The starting design was a 75-residue minibinder of three helices, modelled against a CENP-V/GFA domain-containing protein from Sordariales. The target sequence may represent a single domain.

Target: MTPTLSCHCGRVTLTLPSLPPYINECHCTVCYKYGVLWGYFPRRDVDIKMSDGATLQKYVRTDEGSDGDISFNRCSHCGCIVCWFGETVPKGGFDGPEKMGVNCRMAAEGTLDGVELRVSRQPPKRS

Starting design: QSLRQRLQQQRQQLEQLKQQFLQMLKERYEDPKEAEHAAEYSNIMIGLFTPEEREAFRQIRQLARQIDEDEEELA

Here is the predicted structure of the unmutated complex.
């Protein structure tokens, strides 16, 4: 079974190799404002299709310590944030250029039932 | 010192920086798997790092970029 994600207008679709083992609700300022739920996959494993003239438009992040390493990508027609890519990530780093996140908000409601949800904010104080 | 010798030294230094960074995250994250995730996806997670963690990550990126450039020169 290969799950699919779609922007609202249907012009951008992503086919995943599997359900992600977890989804991450990231609370950095950009991700919080977008309201995203990231599933993580190798970039090569995600099939992205665009139709009816739509393209992916980028927002390249340069705040909160970022220096343009990643982009947030949206459907050019309806504006849904569908994924992030590495832009200038070096090969030798932890987060090599082969990685991406898919916005699982683009799944049909119920598709991710049972998938572990993680919320990324400042970790709670340890005791 | 040859370019190959410099690359070997740089790769060793990069591994040391990566392990130090991962340990830094493990001291703050309750679950070690969450720290490993934060390290593995540092570019998307950087907005949630402390200033010290951001600086450690910046040093990793800088050295990794230098290694990429040196490998390209060697090729």
């Amino acid at each position: 079974m290969t799950p699919t994600l779609s922007c609202h207008c249907g012009r951008v679709t992503l086919t995943l190799p599997s359900l992600p083992p977890y989804i991450n609700e990231c609370h950095c300022t950009v991700c919080y404002k977008y309201g995203v739920l990231w599933g993580y996959f190798p970039r090569r494993d995600v099939d992205i299709k665009m139709s009816d003239g739509a393209t992916l438009q980028k927002y390249v992040r340069t705040d909160e310590g970022s220096d343009g390493d990643i982009s947030f990508n949206r459907c050019s027609h309806c504006g849904c944030i569908v994924c992030w890519f590495g832009e200038t990530v070096p090969k030798g780093g932890f987060d090599g250029p082969e990685k991406m996140g898919v916005n699982c908000r683009m799944a049909a409601e119920g598709t991710l039932d049972g998938v572990e949800l993680r919320v990324s904010r400042q970790p709670p104080k340890r005791s | 010192q040859s370019l190959r010798q410099r690359l070997q030294q740089q790769r060793q230094q990069l591994e040391q920086l990566k392990q130090q960074f991962l340990q830094m995250l493990k001291e703050r994250y309750e679950d070690p798997k969450e720290a490993e995730h934060a390290a593995e996806y540092s570019n998307i997670m950087i907005g949630l790092f402390t200033p010290e963690e951001r600086e450690a990550f910046r040093q990793i990126r800088q050295l990794a970029r230098q290694i990429d450039e040196d490998e390209e020169e060697l090729a």

Binder helix 2 ran across the centre of the site, meeting target Y22, Y40, I70, W84, D95 and K99 and ending near C28. Helices 1 and 3 flanked the target loop from P90 to F94, and two helix 3 arginines paired with target D67 and D69. All structures were computed, and every effect on binding reflects a prediction model's assessment of the interface rather than a measurement. Each design was built on and compared with the best so far, termed the incumbent.

The first change was A64H, in helix 3, where the alanine rested against target P90 and G92. It seemed to leave predicted affinity about intact, and the starting design remained the incumbent. The histidine kept P90, but it and binder L14 and K18 all lost G92, while K18 gained a salt bridge to target D95. The loop apparently made room without net benefit.

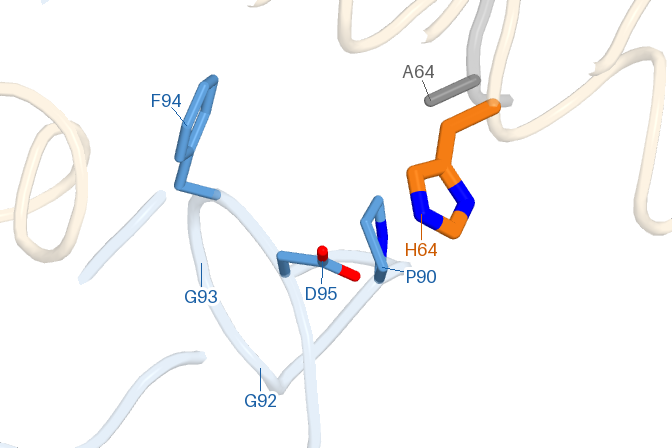
A64H beside target P90 and G92 to D95, with the old side chain gray, the new one orange and target residues blue. The close-ups each come from a single predicted structure, whose polar contacts are dashed; a bond that most other predictions lack is treated as absent in the text.

Y41Q+I44Q altered the middle of helix 2. Binder Y41 had contacted target Y40, W84 and K99, and I44 had lain against I70, F72 and W84. In this binder, the pair boosted predicted binding and was carried forward. Q41 hydrogen-bonded to target Y22 and K99, while Q44 bonded to Y40 and touched W38, I70 and W84. Glutamine probably suited this aromatic surface because it can both lie against rings and engage tyrosine hydroxyls, although neither change was tested alone.

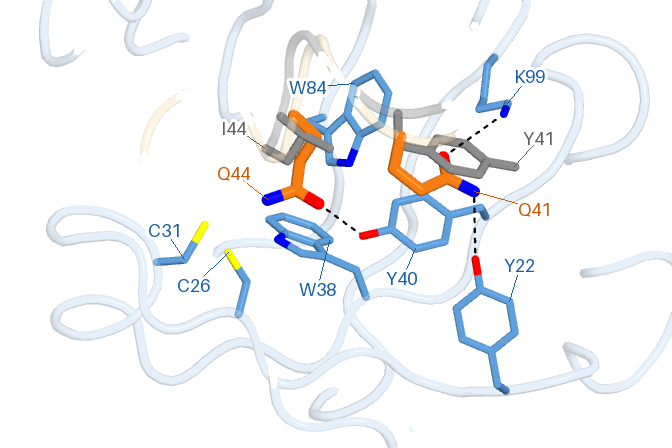
Y41Q+I44Q with target Y22, W38, Y40, W84 and K99.

Next came E40R+G47Y+E52D. Binder E40 had made a backbone hydrogen bond to target K99, G47 had grazed C28, R61, E64 and Q122, and E52 had no stable partner. The modelled interaction lost much of its strength against the incumbent. Y47 reached target R61 and S66, but binder I46 lost G65 and S66. The ring may have crowded that loop, and R40 also put a positive charge near target K99.

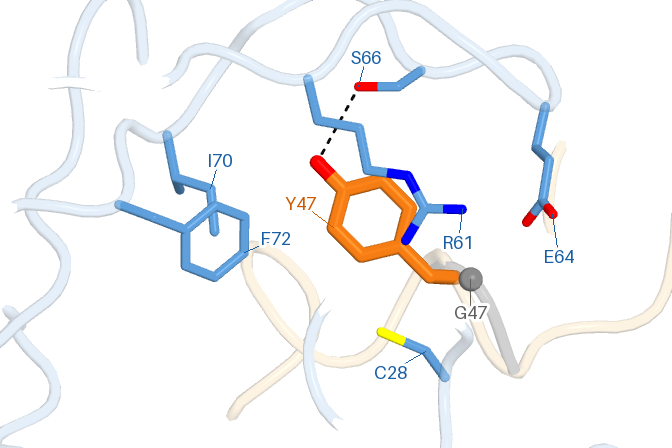
G47Y with target C28, R61, E64 and S66.

F21W+N43S+I46V involved a helix 1 contact with target F94 and two helix 2 residues: N43, which touched V89 and hydrogen-bonded to D95, and I46, which lay against G65 and S66. The prediction: essentially no change in binding, so the incumbent stood. W21 still met F94, S43 kept both bonds to D95, and V46 held the same loop, suggesting that the replacements did much the same work.

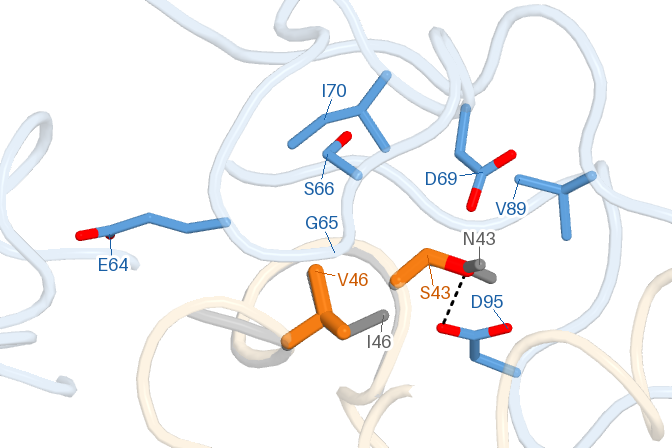
N43S+I46V with target G65, S66, V89 and D95.

N43W+G47S+A64Y enlarged the binder's D95 partner, the glycine near target R61 and the alanine beside P90 and G92. Predicted affinity stood about level with that of the incumbent, which was retained. W43 exchanged the D95 bonds for contacts along the V89 to F94 loop, S47 bonded to target R61, and Y64 bonded to the G92 backbone. Binder K18, F21 and A39 all lost F94, so gains and losses may have cancelled.

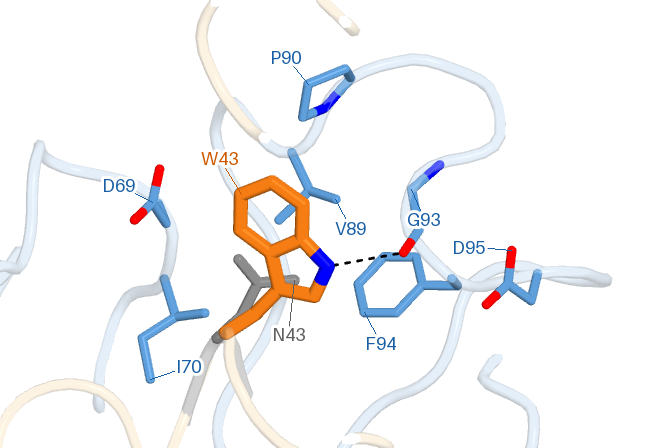
N43W with target D69, V89, P90 and G93 to D95.

In S42R+L48I+D68E, binder S42 had bonded through its backbone to target D95, and L48 had sat among C26, C28 and S120 to Q122. D68, in helix 3, had touched P90 and bonded to the K91 backbone. The combination seemed to diminish predicted affinity sharply. R42 met F94 but lost the D95 bond, E68 only brushed its loop, and I48 kept every partner except C26. The two lost backbone-mediated bonds offered a plausible cause.

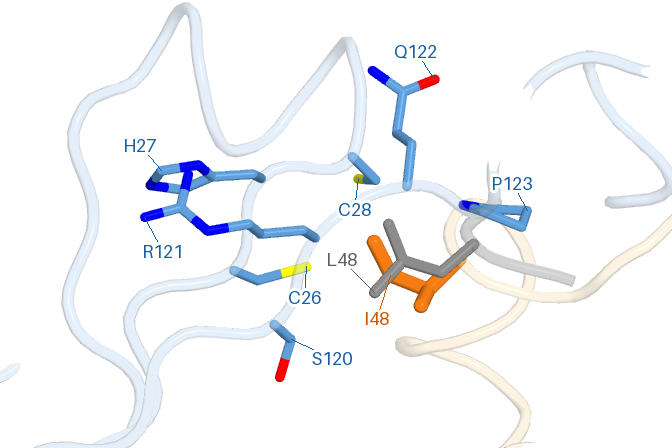
L48I with target C26, C28 and S120 to P123.

I46R placed a charge at the helix 2 position that lay against target G65 and S66. In this binder, it reduced predicted binding. R46 formed salt bridges with target D67 and D69, but binder R65 lost D69 and a bond to T88, and N43 lost a bond to D95. The arginine probably competed for acidic residues that helix 3 already served.

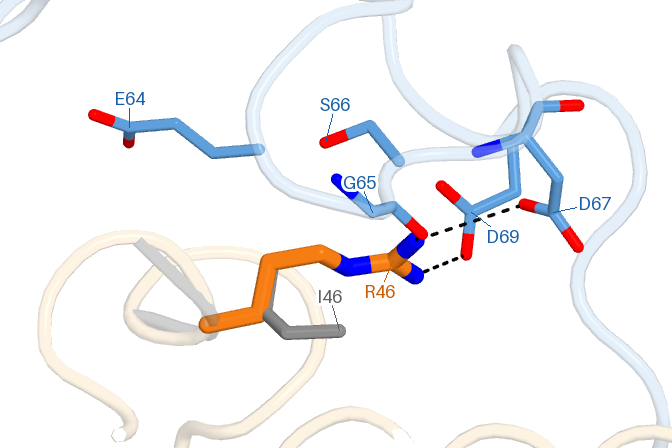
I46R with target G65, S66, D67 and D69.

S42A+N43S+I46V trimmed three helix 2 residues, the first two bonded to target D95 and the third adjoining G65 and S66. The modelled interaction gained strength, and this design became the incumbent. All those contacts survived, and binder R61 gained a salt bridge to target D67. Since N43S+I46V had been neutral alongside F21W, either S42A helped or W21 had masked a benefit. Alanine favors helices, but the contacts did not settle the matter.

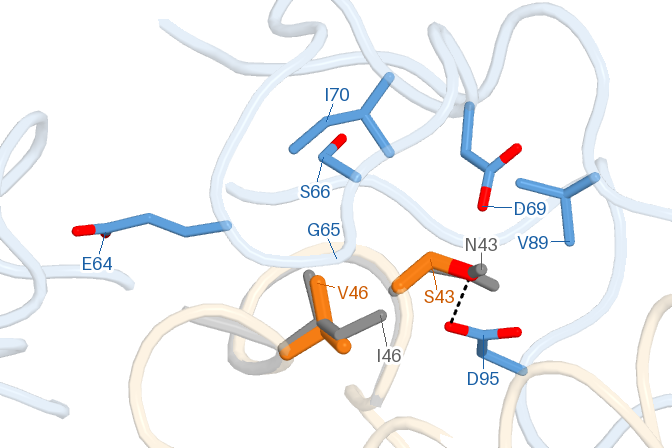
N43S+I46V with target G65, S66, D69, I70 and D95.

K18Q+E34Q+F49M acted at the periphery. Binder K18 had bonded to the target G92 backbone and touched F94, E34 had met R118, and F49 had skimmed P123. The prediction: a worse binder. Q18 preserved both contacts, whereas Q34 and M49 had no stable partners. Removing an acid beside target R118 may have mattered, though the cause was not isolated.

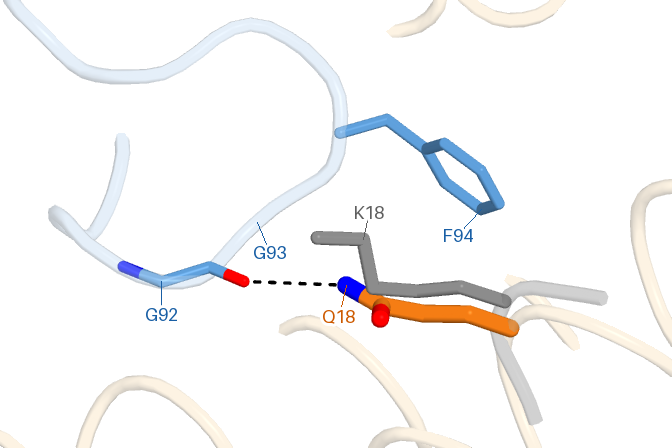
K18Q with target G92, G93 and F94.

Q44P+L48Q replaced the glutamine engaging target Y40, I70 and W84 and the leucine beside C26, C28 and S120 to Q122. Predicted affinity fell far below that of the incumbent. The binder could not be placed reliably, so no new contacts were assigned. Proline probably disrupted helix 2, and glutamine may have been too polar for the leucine's site.

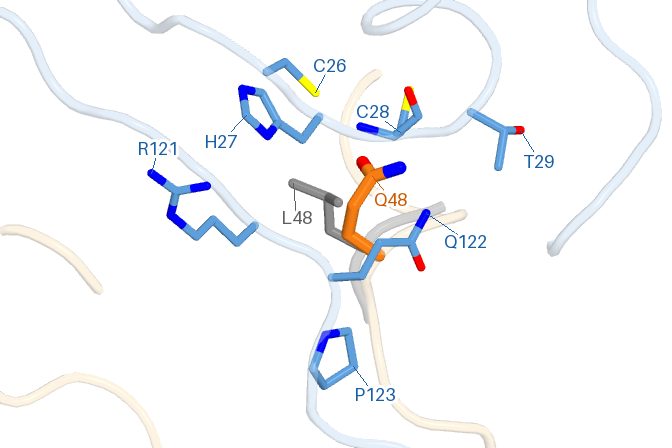
L48Q, superimposed on the earlier design's pose, with target C26 to T29 and R121 to P123.

G47K+R65T+D68M changed the glycine near target C28, R61 and E64, together with two helix 3 residues. Binder R65 had paired with target D69, bonded to the T88 backbone and touched P90, and D68 had bonded to the K91 backbone. These changes seemed to diminish predicted affinity greatly. The binding orientation was again uncertain. Losing two polar anchors while crowding position 47 was a possible explanation.

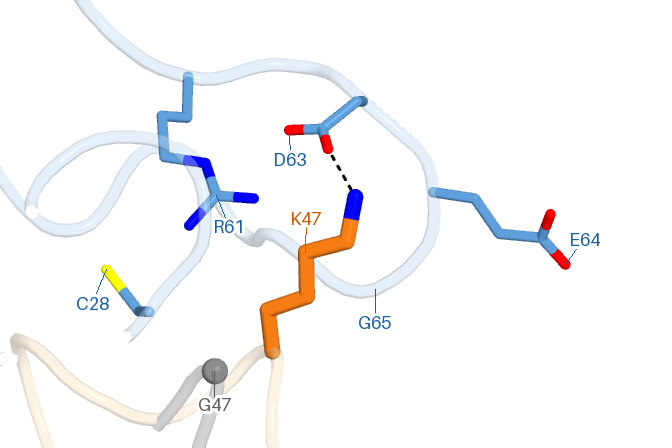
G47K with target C28, R61 and D63 to G65.

L48I was then tested alone, at the end of helix 2 where the leucine met target C26, C28 and S120 to Q122. In this binder, it boosted predicted binding and was kept. I48 gave up only C26, while binder S43 gained a bond to target D69 and Q44 gained contacts with W38 and Y40. A few polar contacts elsewhere were lost. The differently branched side chain may have seated the helix better, which made S42R or D68E the likelier cause of the earlier decline.

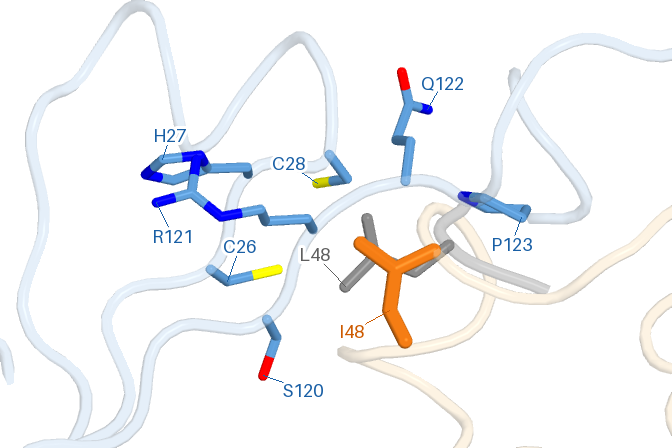
L48I with target C26, C28 and S120 to Q122.

A64T+D68L altered the helix 3 alanine against target P90 and G92 and the aspartate that touched P90 and bonded to the K91 backbone. The modelled interaction lost strength against the incumbent. T64 made no lasting contact, and L68 only grazed V89. Because larger residues had been tolerated at position 64, the loss of the aspartate's bond was the more likely cause, although threonine's poor fit to helices could have contributed.

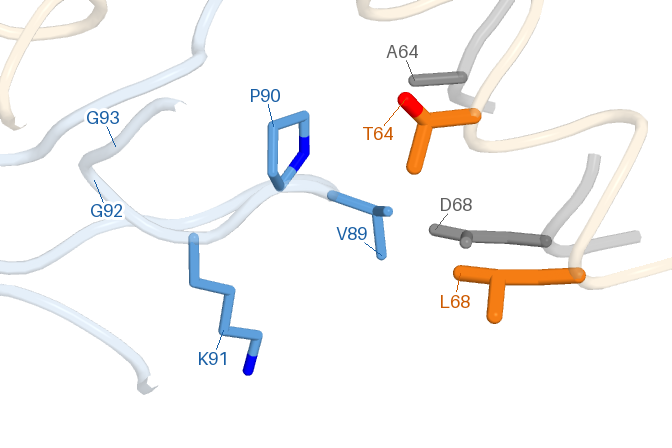
A64T+D68L with target V89 to G93.

Q41N+Q44M replaced both central glutamines, which had hydrogen-bonded to target Y22 and K99 and to Y40, respectively. The prediction: a much worse binder. The shorter N41 retained only its Y40 contact. M44 extended to target C26, C31 and F72 but made no hydrogen bond. The added nonpolar contact apparently could not replace the polar network.

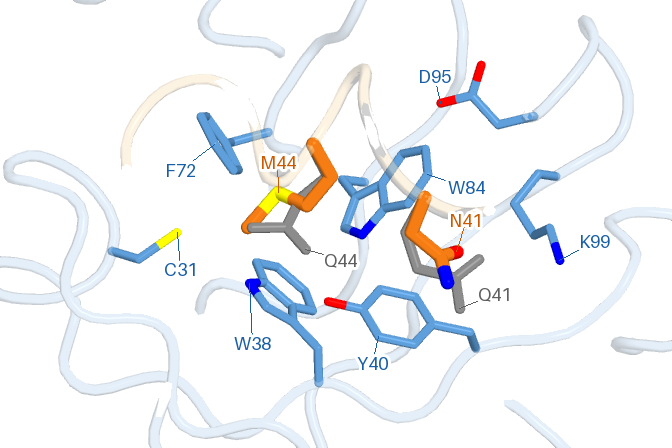
Q41N+Q44M with target C31, W38, Y40, F72, W84 and K99.

A42E put an acid at the helix 2 position whose backbone bonded to target D95. Predicted affinity stood far below that of the incumbent. E42 lost this bond and engaged G93 and F94 instead, while binder E34 and H37 lost target R118. Arginine here had also lost D95, suggesting that a long side chain of either charge disturbed the fit.

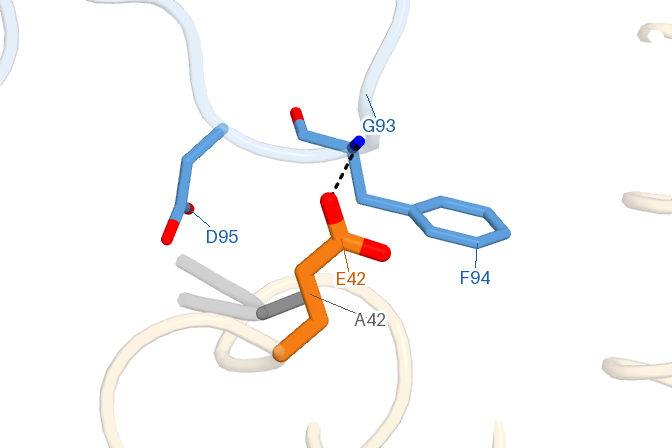
A42E with target G93, F94 and D95.

Q41F+S43A removed two polar side chains from helix 2: the glutamine bonded to target Y22 and K99, and the serine bonded to D69 and D95. The pair seemed to diminish predicted affinity severely. F41 lay against target Y40, W84 and K99, much as the original tyrosine had, and A43 touched D69 but kept only the backbone bond to D95. The missing side-chain hydrogen bonds probably accounted for the drop.

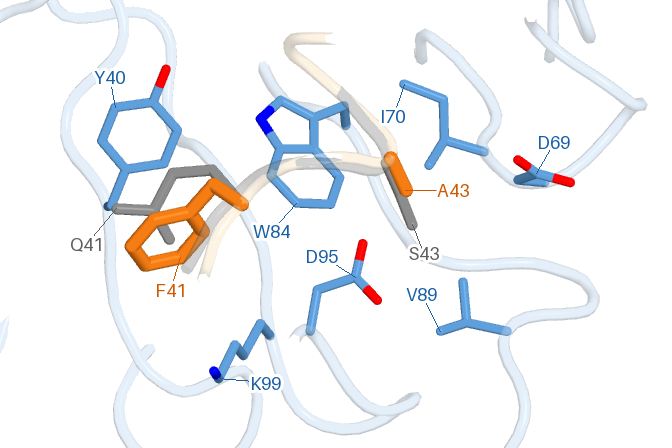
Q41F+S43A with target Y40, D69, W84, D95 and K99.

S43K+Q44M changed the serine bonded to target D69 and D95 and the glutamine bonded to Y40. In this binder, the pair greatly reduced predicted binding. K43 lost D95 and bonded to the T88 backbone, forming no salt bridge despite the nearby acids. M44 again traded the Y40 bond for nonpolar contacts. Either loss could have been responsible.

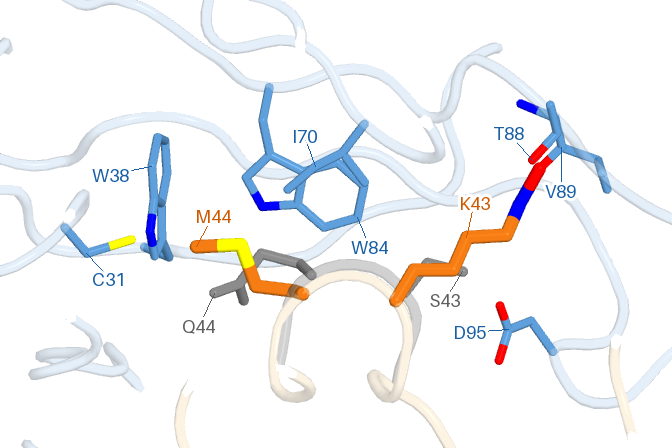
S43K+Q44M with target C31, W38, I70, W84, T88 and D95.

The best design carried Y41Q+S42A+N43S+I44Q+I46V+L48I, all in helix 2. Its interface was modelled with confidence, and it was predicted to bind far better than the starting design.

Final design: QSLRQRLQQQRQQLEQLKQQFLQMLKERYEDPKEAEHAAEQASQMVGIFTPEEREAFRQIRQLARQIDEDEEELA

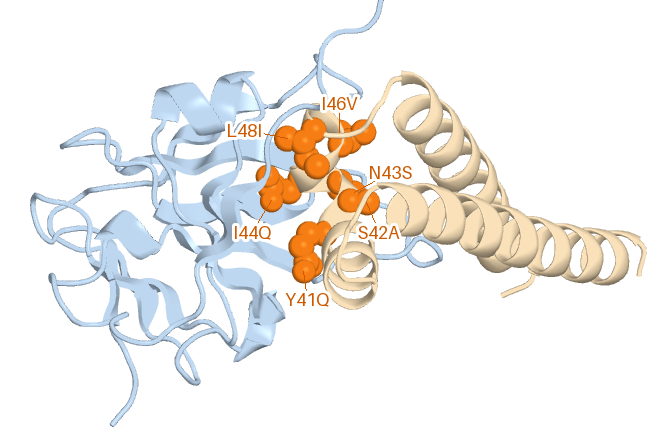
The final complex, with the target pale blue, the binder pale orange and the side chains that differ from the start as orange spheres.

Overall, the predictions favored a binder whose central helix presented small side chains and well-placed neutral hydrogen-bonding groups. Glutamines at binder positions 41 and 44 served target Y22, K99 and Y40. Alanine at 42 and serine at 43 maintained the bonds to target D95, with the serine also reaching D69. Position 46 suited a compact hydrophobe against target G65 and S66, position 47 glycine or possibly serine, and position 48 isoleucine beside C28 and S120 to Q122. On the flanks, the favored designs retained binder R61 and R65 facing the target's acidic D67 to D69 loop, D68 at the K91 backbone, and K18 and F21 against F94. Position 64 tolerated several sizes.

The predictions disfavored long charged residues at 42 and 46 most directly. From combined changes, they also argued against bulk at 47, lysine at 43, proline within helix 2, replacement of D68, and exchanging the central hydrogen bonds for more hydrophobic contact.